Side-chain changes in a minibinder against a DUF29 protein

The starting design is an 85-residue minibinder that lays two helices against its target, a DUF29 domain-containing protein from Hyellaceae.

Target sequence: MGNFNLLGLISKICQVKPNHLMNLDHLLILLNEIDIDNANQEAKQSLENYLKRLVENIFKLQYWELEKGRNYKYWQTMVSNSRSDIQKLIKCSPSLRRYMEQIYPKLYQDAVNLCQYEFYIPRNISIELEQILENNYFG

Starting binder: GTEGWTDDEKYALSDEQLSLIIERSDLRKKILKAIAEFERKKKAAIESGGSPAAIKKADDALKKVPSLMLELVALVAKSREVFAL

This is the structural model for those sequences.
Amino acid sequence: MGNFNLLGLISKICQVKPNHLMNLDHLLILLNEIDIDNANQEAKQSLENYLKRLVENIFKLQYWELEKGRNYKYWQTMVSNSRSDIQKLIKCSPSLRRYMEQIYPKLYQDAVNLCQYEFYIPRNISIELEQILENNYFG
Amino acid sequence: GTEGWTDDEKYALSDEQLSLIIERSDLRKKILKAIAEFERKKKAAIESGGSPAAIKKADDALKKVPSLMLELVALVAKSREVFAL
Repeated sequence: MGNFNLLGLISKICQVKPNHLMNLDHLLILLNEIDIDNANQEAKQSLENYLKRLVENIFKLQYWELEKGRNYKYWQTMVSNSRSDIQKLIKCSPSLRRYMEQIYPKLYQDAVNLCQYEFYIPRNISIELEQILENNYFG
Repeated sequence: GTEGWTDDEKYALSDEQLSLIIERSDLRKKILKAIAEFERKKKAAIESGGSPAAIKKADDALKKVPSLMLELVALVAKSREVFAL
């Protein structure tokens, strides 16, 4: 996404002269050329992936009885790791926390739909975002 | 069982990938703070009628911005290698 021209960016940055009349817009445009969209896109994608994994593994722990005995510890580990990584991302960015809140309802329903191919999930069960992010919540 | 292992590893971010995302976000914020400090000093220099001391403070604040931006370029270049972008 977007062109990254290392040498061109270095050249533009090194041409920023010490000048009290330097235009704020030029500095902000240059900052955006370096990374603003890529960092945001990568962080959002990572948050979505971790949250999807968290929800899916909670469902596995709660409802996939046929595979639970064999996989229980693995699923618990995935839940714990995914939760930890989510917390690290949102701690650094209030905008990522707000983004997570916006996408959670659809992401939750998508996880239900995907897991239904493998095992039954009761239709009247809903897990709140605050609950699934609590340490030690495994269903 | 282990089929989830392979798929999960494929989609999981490494500690290095996650660290780079966090470091880039923190450095961007640091750059924005430096730009805001420069803008404040610039306004003070204008309001002073161009006093040499106020101009120097604005120039000194601006000098910090390019070095921080070069740090961000390095982090982005490393991220592109680590994320295969």

On the binder's first helix, Arg28, Ile31 and Leu32 gather around target Leu31, while Arg24 forms salt bridges with target Asp35 and Glu42. The second helix runs from the target loop around Pro18 and His20, past target Ile13 and Ile34, to target Phe4. None of these binders has been made or assayed, so all structures and binding effects are predictions. Each round mutates the working design, the best binder so far, and is judged against it.

Round 1 makes Ser14→Asp, and predicted binding is improved. Serine has no stable partner, whereas aspartate forms a salt bridge with target Arg53 and a backbone hydrogen bond to target Tyr50. The charge pair probably helps anchor this end of the first helix. Asp14 enters the working design.

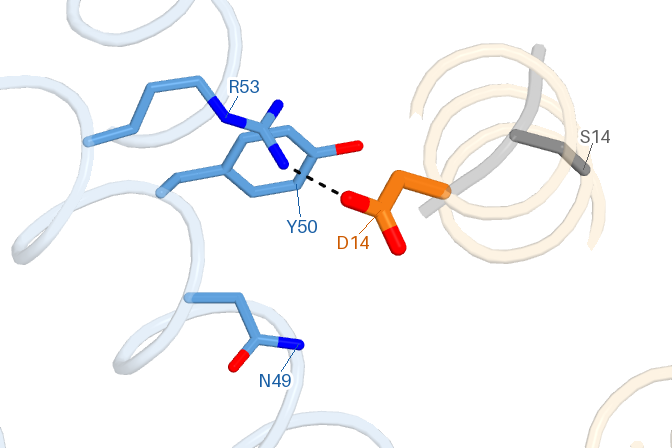
Ser14→Asp with the old binder overlaid on the new pose, showing the old side chain in gray, the new in orange, and target Asn49, Tyr50 and Arg53 in blue. Here and below, any dashes link polar atoms that lie close in one sampled model; the discussion ignores those that don't recur across predictions.

In round 2, Arg80→Lys leaves predicted binding essentially unchanged. Lysine still rests on target Phe4 but lacks arginine's hydrogen bond to the backbone of target Met1, which suggests that this bond contributes little. Arg80 stays.

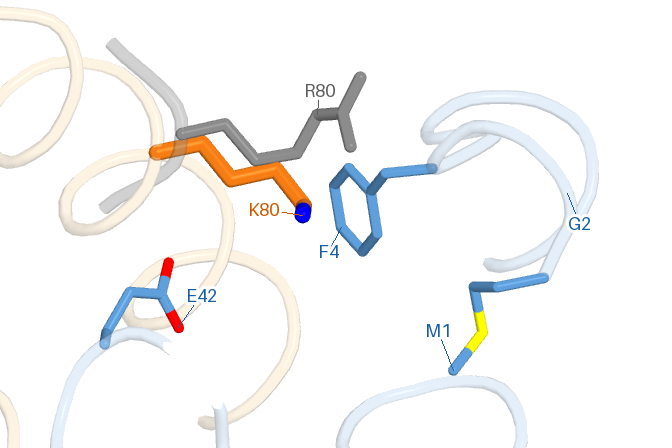
Arg80→Lys beside target Met1, Gly2, Phe4 and Glu42.

Round 3 tries Arg28→Ile, and predicted binding is greatly reduced. Arginine lies against target Leu31 and hydrogen-bonds to target Asn32 and the backbone of target Asp35. The variant cannot be placed reliably, so its contacts are unknown, but a short, nonpolar side chain could not supply those hydrogen bonds. Arg28 is retained.

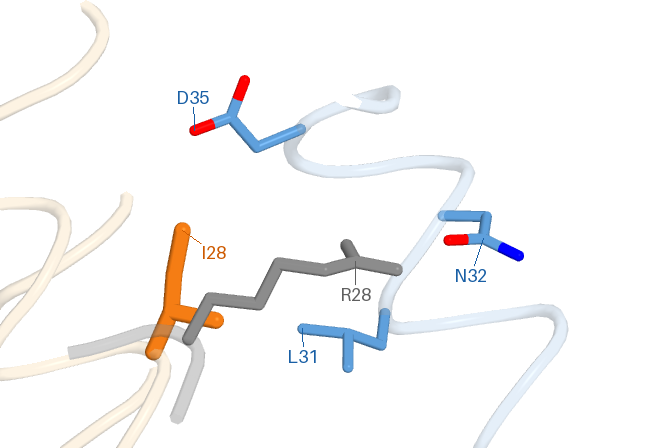
Arg28→Ile overlaid on the earlier pose, with target Leu31, Asn32 and Asp35.

With Asp14→Asn in round 4, predicted binding is reduced. Both the salt bridge to target Arg53 and the backbone hydrogen bond to target Tyr50 disappear. Asparagine is close to aspartate in size yet, like serine, finds no lasting partner, which points to the negative charge as the useful feature. Asp14 remains.

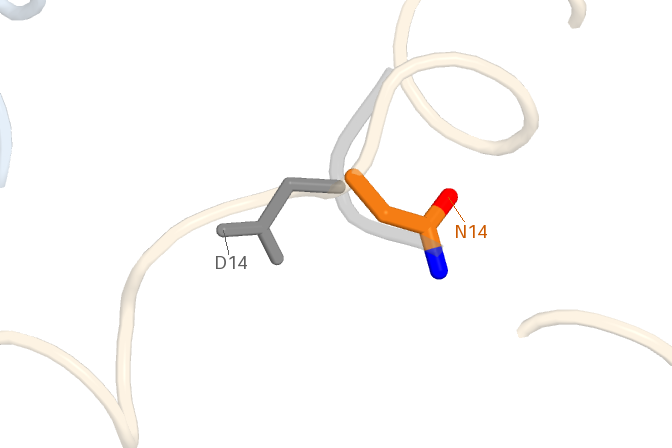
Asp14→Asn, with the old binder overlaid on the new pose.

Round 5 makes Asp8→Glu, which greatly improves predicted binding. Neither residue holds a steady contact with the target, so direct contacts do not explain the gain. Nearby, binder Asp14 gains packing and a hydrogen bond with target Asn49, and binder Asp15 gains a backbone hydrogen bond to target Tyr50. Glutamate favors a helix more than aspartate does and may steady this stretch. Glu8 is carried forward.

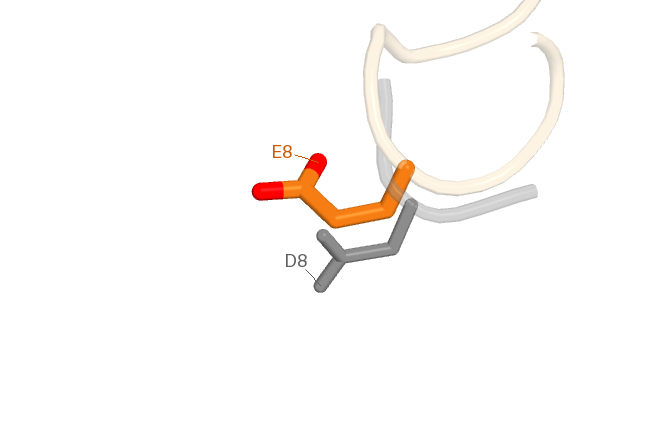
Asp8→Glu on the binder.

Round 6, Ile55→Val, leaves predicted binding about the same. Both branched side chains lean on target His20, so isoleucine's extra carbon appears dispensable. The working design keeps Ile55.

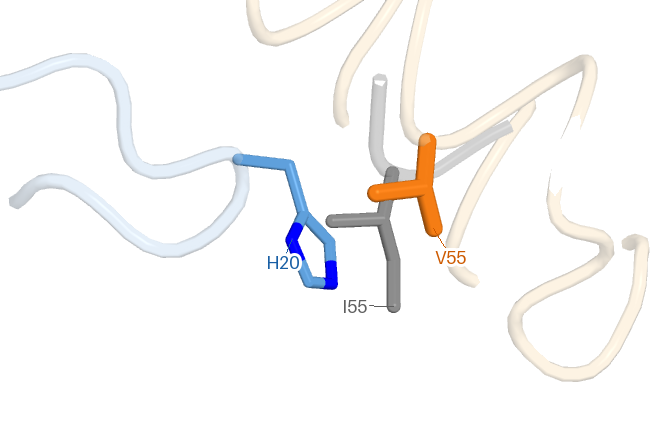
Ile55→Val next to target His20.

In round 7, Ile21→Lys reduces predicted binding. Isoleucine sits against target Ala43 and Leu89, while lysine only grazes target Asn38. Binder Tyr11 also loses its packing on target Arg53 and Met78. A flexible, charged side chain seems a poor match for this nonpolar patch, and Ile21 stays.

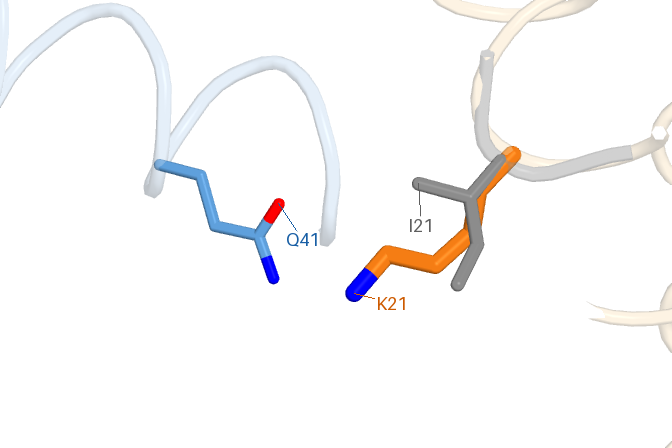
Ile21→Lys near target Gln41, with the old binder overlaid on the new pose.

Round 8 combines Tyr11→Trp/Leu18→Glu, and predicted binding is sharply reduced. In the working design, Tyr11 contacts target Arg53 and Met78, and Leu18 fits among target Tyr50, Asp85 and Leu89. Neither replacement keeps a stable contact. Glutamate may be repelled by target Asp85 and tryptophan may be too bulky, but their effects cannot be separated. Both are dropped.

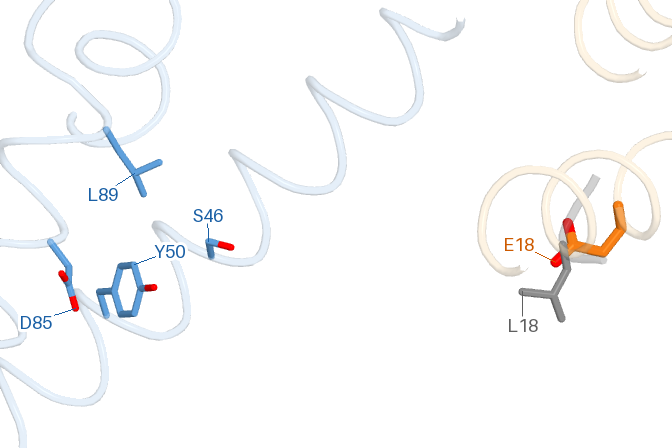
Leu18→Glu with target Ser46, Tyr50, Asp85 and Leu89.

Round 9 pairs Glu39→Phe/Leu72→Ile, giving a large reduction in predicted binding. Binder Glu39 lies on target Leu24, and binder Leu72 on target Ile34 and Asp35. The variant has no trustworthy pose to compare with these contacts. Either the aromatic bulk or isoleucine's branching near the backbone could be responsible, and neither mutation is kept.

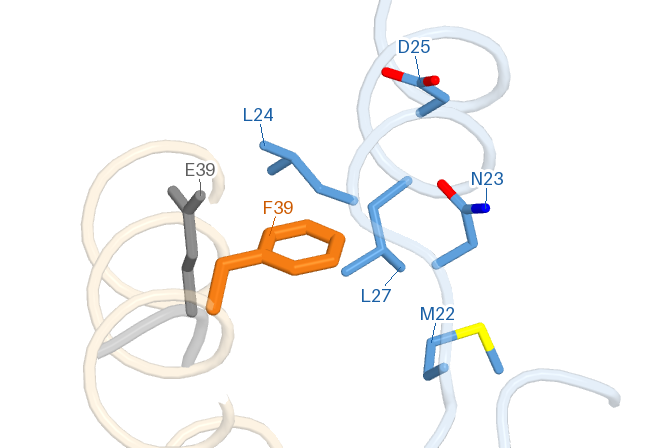
Glu39→Phe overlaid on the earlier pose, with target Met22, Asn23, Leu24, Asp25 and Leu27.

With Leu70→His in round 10, predicted binding is greatly reduced. Leucine nestles against target Ile10 and Ile13, whereas histidine only brushes target Cys14. The binder shifts, and even its distant Tyr11 trades target Arg53 and Met78 for target Gln45. The polar ring probably suits this aliphatic surface poorly, so the working design holds on to Leu70.

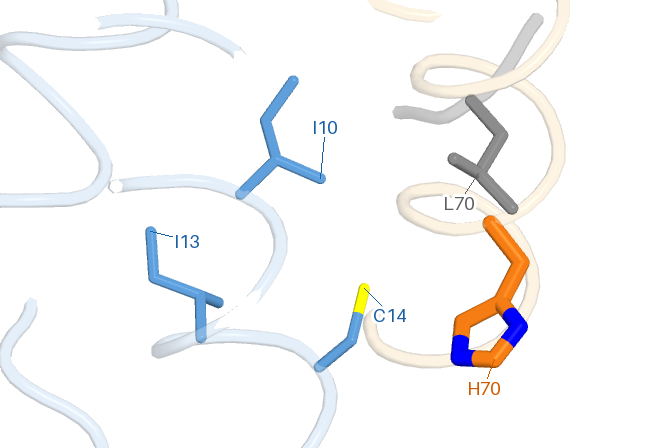
Leu70→His beside target Ile10, Ile13 and Cys14.

Round 11 tries Ile21→Met, and predicted binding is reduced. Methionine keeps target Ala43 and reaches target Glu42 and Ser46, but gives up target Leu89. Binder Ser25 also leaves target Cys92. Since both lysine and methionine lose Leu89, the site seems to prefer a compact, branched shape as well as nonpolar character. Ile21 remains.

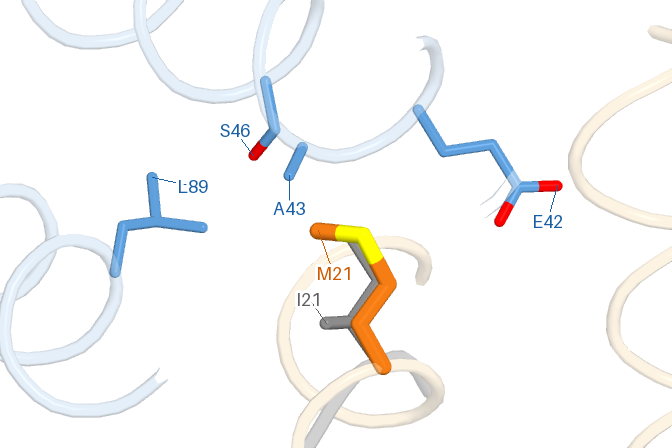
Ile21→Met among target Glu42, Ala43, Ser46 and Leu89.

In round 12, Leu18→Tyr reduces predicted binding. Leucine's contacts with target Tyr50, Asp85 and Leu89 vanish, tyrosine settles on no other partner, and binder Tyr11 loses its packing too. The ring may be too large for the space leucine fills. Leu18 is retained.

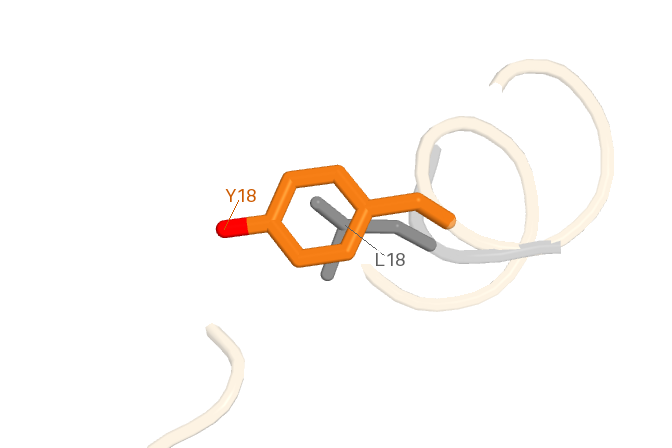
Leu18→Tyr, with the old binder overlaid on the new pose.

Round 13 makes Leu62→Ala, and predicted binding is reduced. Alanine still touches the target loop at Pro18, Asn19 and Met22, but no longer reaches target Val16 or Leu27. Binder Phe38 loses target Leu27 as well. Leucine's length apparently ties the loop to the neighboring target helix, and it stays.

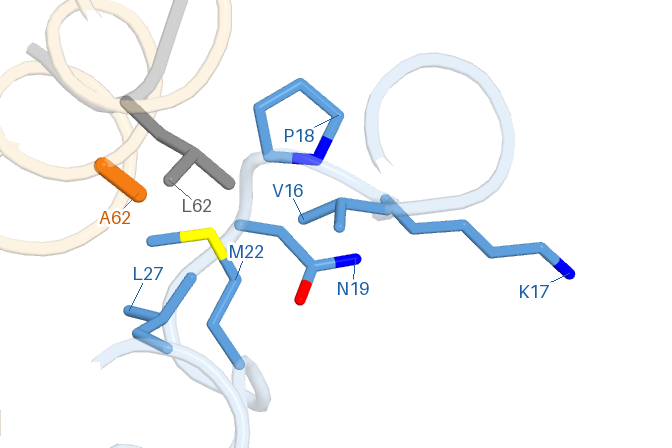
Leu62→Ala with target Val16, Lys17, Pro18, Asn19, Met22 and Leu27.

Ser79→Tyr, in round 14, strongly reduces predicted binding. Serine just skims target Glu42, and tyrosine does little more with target Asn38 and Ala43. Farther away, binder Tyr11 comes off target Arg53 and Met78. The local contacts do not explain so large a loss, though the added bulk may disturb how the first helix sits. Ser79 is kept.

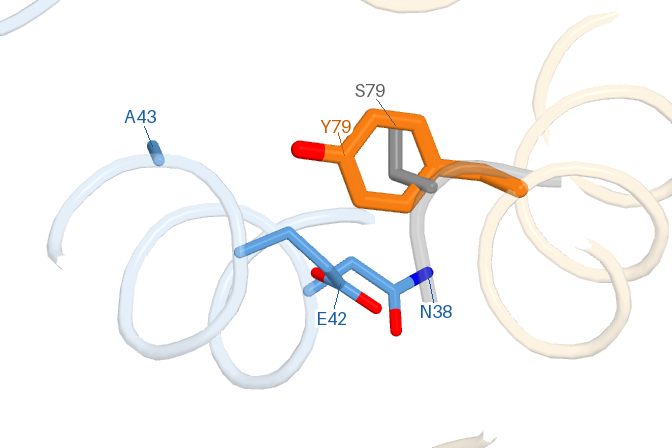
Ser79→Tyr near target Asn38, Glu42 and Ala43.

Round 15 combines Phe38→Trp/Met69→Leu, and predicted binding is reduced. Tryptophan keeps target Met22 and Leu27 and adds target Asn23. Leucine keeps target Ile13, Leu30 and Ile34 but misses target Leu31, which the longer methionine reaches. Binder Leu62 also loses target Leu27. Either shorter reach or crowding by the larger ring could account for this, and both mutations are set aside.

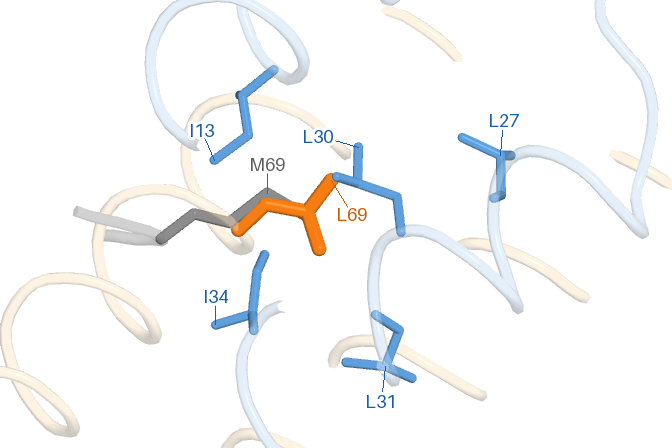
Met69→Leu among target Ile13, Leu27, Leu30, Leu31 and Ile34.

Round 16 pairs Asp15→Arg/Glu39→Gly, and predicted binding is improved. Binder Asp15 sits close to the like-charged target Asp85. Arginine makes a salt bridge there and keeps the backbone hydrogen bond to target Tyr50, although it loses aspartate's other bond to that residue and comes near the positive target Lys88. Glycine all but lets go of target Leu24, which binder Phe38 picks up. The charge reversal is a plausible source of the gain, but neither mutation is tried alone. Both join the working design.

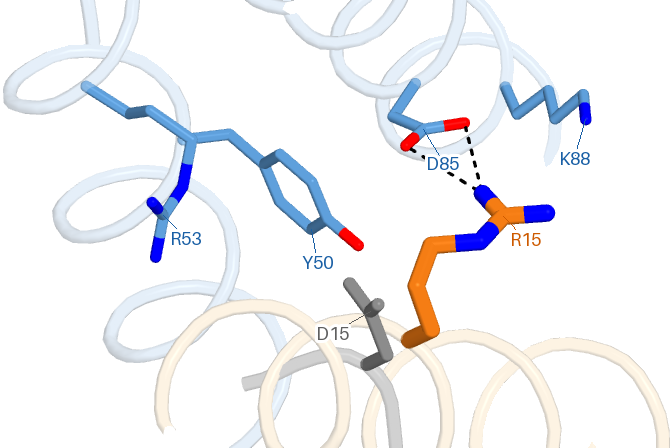
Asp15→Arg with target Tyr50, Arg53, Asp85 and Lys88.

With Phe83→Trp in round 17, predicted binding is effectively unchanged. Phenylalanine rests on target Glu42, and tryptophan extends that contact to target Gln45 and Ser46. Covering more of this polar surface seems to add little, and Phe83 stays.

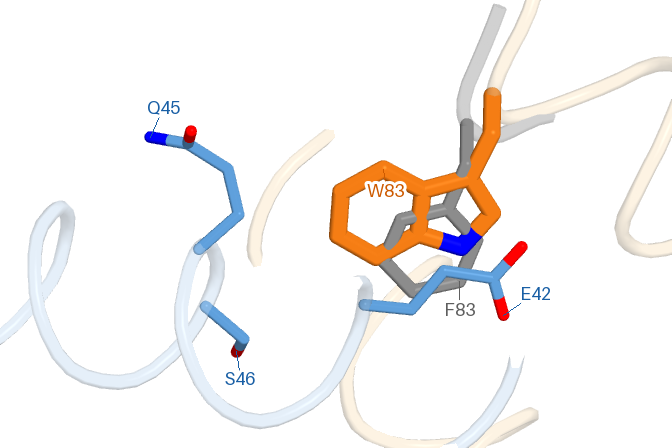
Phe83→Trp beside target Glu42, Gln45 and Ser46.

Round 18 tries Ile31→Tyr, which reduces predicted binding. Tyrosine keeps target Leu31, adds packing on target Leu27 and hydrogen-bonds to that residue's backbone. However, binder Ile35 loses target Leu28, and binder Met69 loses target Leu31. The ring appears to win its contacts at its neighbors' expense, and Ile31 is retained.

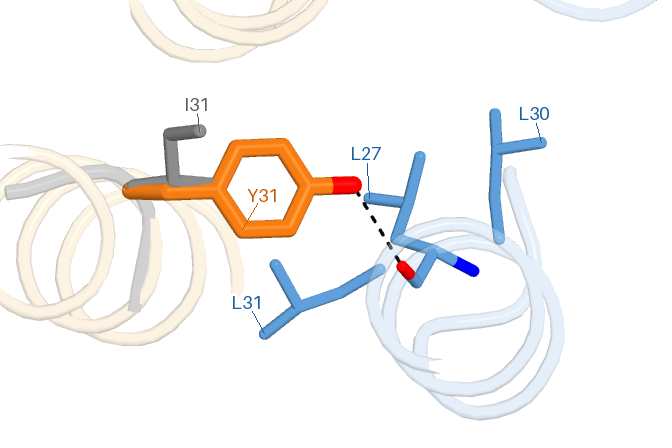
Ile31→Tyr with target Leu27, Leu30 and Leu31.

The best design overall is the one from round 16, carrying Asp8→Glu/Ser14→Asp/Asp15→Arg/Glu39→Gly. Its predicted binding is greatly improved over the start, and its interface is modelled with confidence.

Final binder: GTEGWTDEEKYALDREQLSLIIERSDLRKKILKAIAEFGRKKKAAIESGGSPAAIKKADDALKKVPSLMLELVALVAKSREVFAL

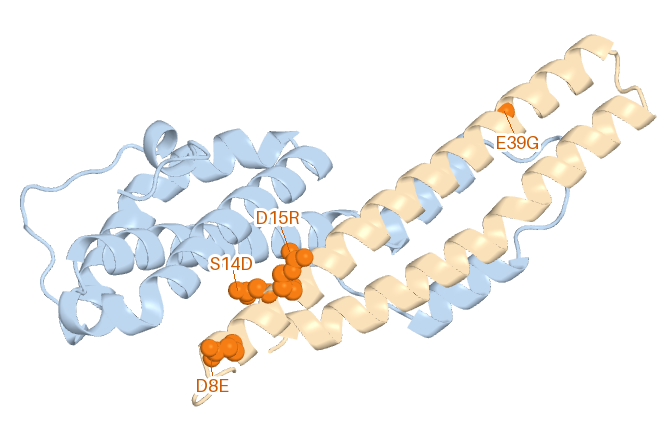
The whole final complex, with the target in pale blue, the binder in pale orange and the side chains that differ from the start as orange spheres.

Against this target, the predictions favor closely fitted aliphatic side chains. On the binder's first helix, these are Leu18 and Ile21 by target Leu89, and Ile31 on target Leu31. On the second, they are Leu62 between target Val16 and Leu27, and Leu70 on target Ile10 and Ile13. Binder Tyr11, Phe38, Met69 and Leu72 also line the interface, though they are changed only in pairs and their individual importance is uncertain.

Among polar residues, the predictions favor an aspartate at binder position 14 facing target Arg53, and an arginine at 28 that can both pack and donate hydrogen bonds. Arginine at 15, facing target Asp85, is favored together with glycine at 39. Glutamate is much preferred to aspartate at 8, despite having no steady target contact. Conservative changes at binder positions 55, 80 and 83 make little difference.

The predictions argue against charged or polar replacements on the nonpolar patches, methionine at binder position 21, a shortened side chain at 62, and tyrosine at 18, 31 or 79, where its bulk seems to cost contacts elsewhere.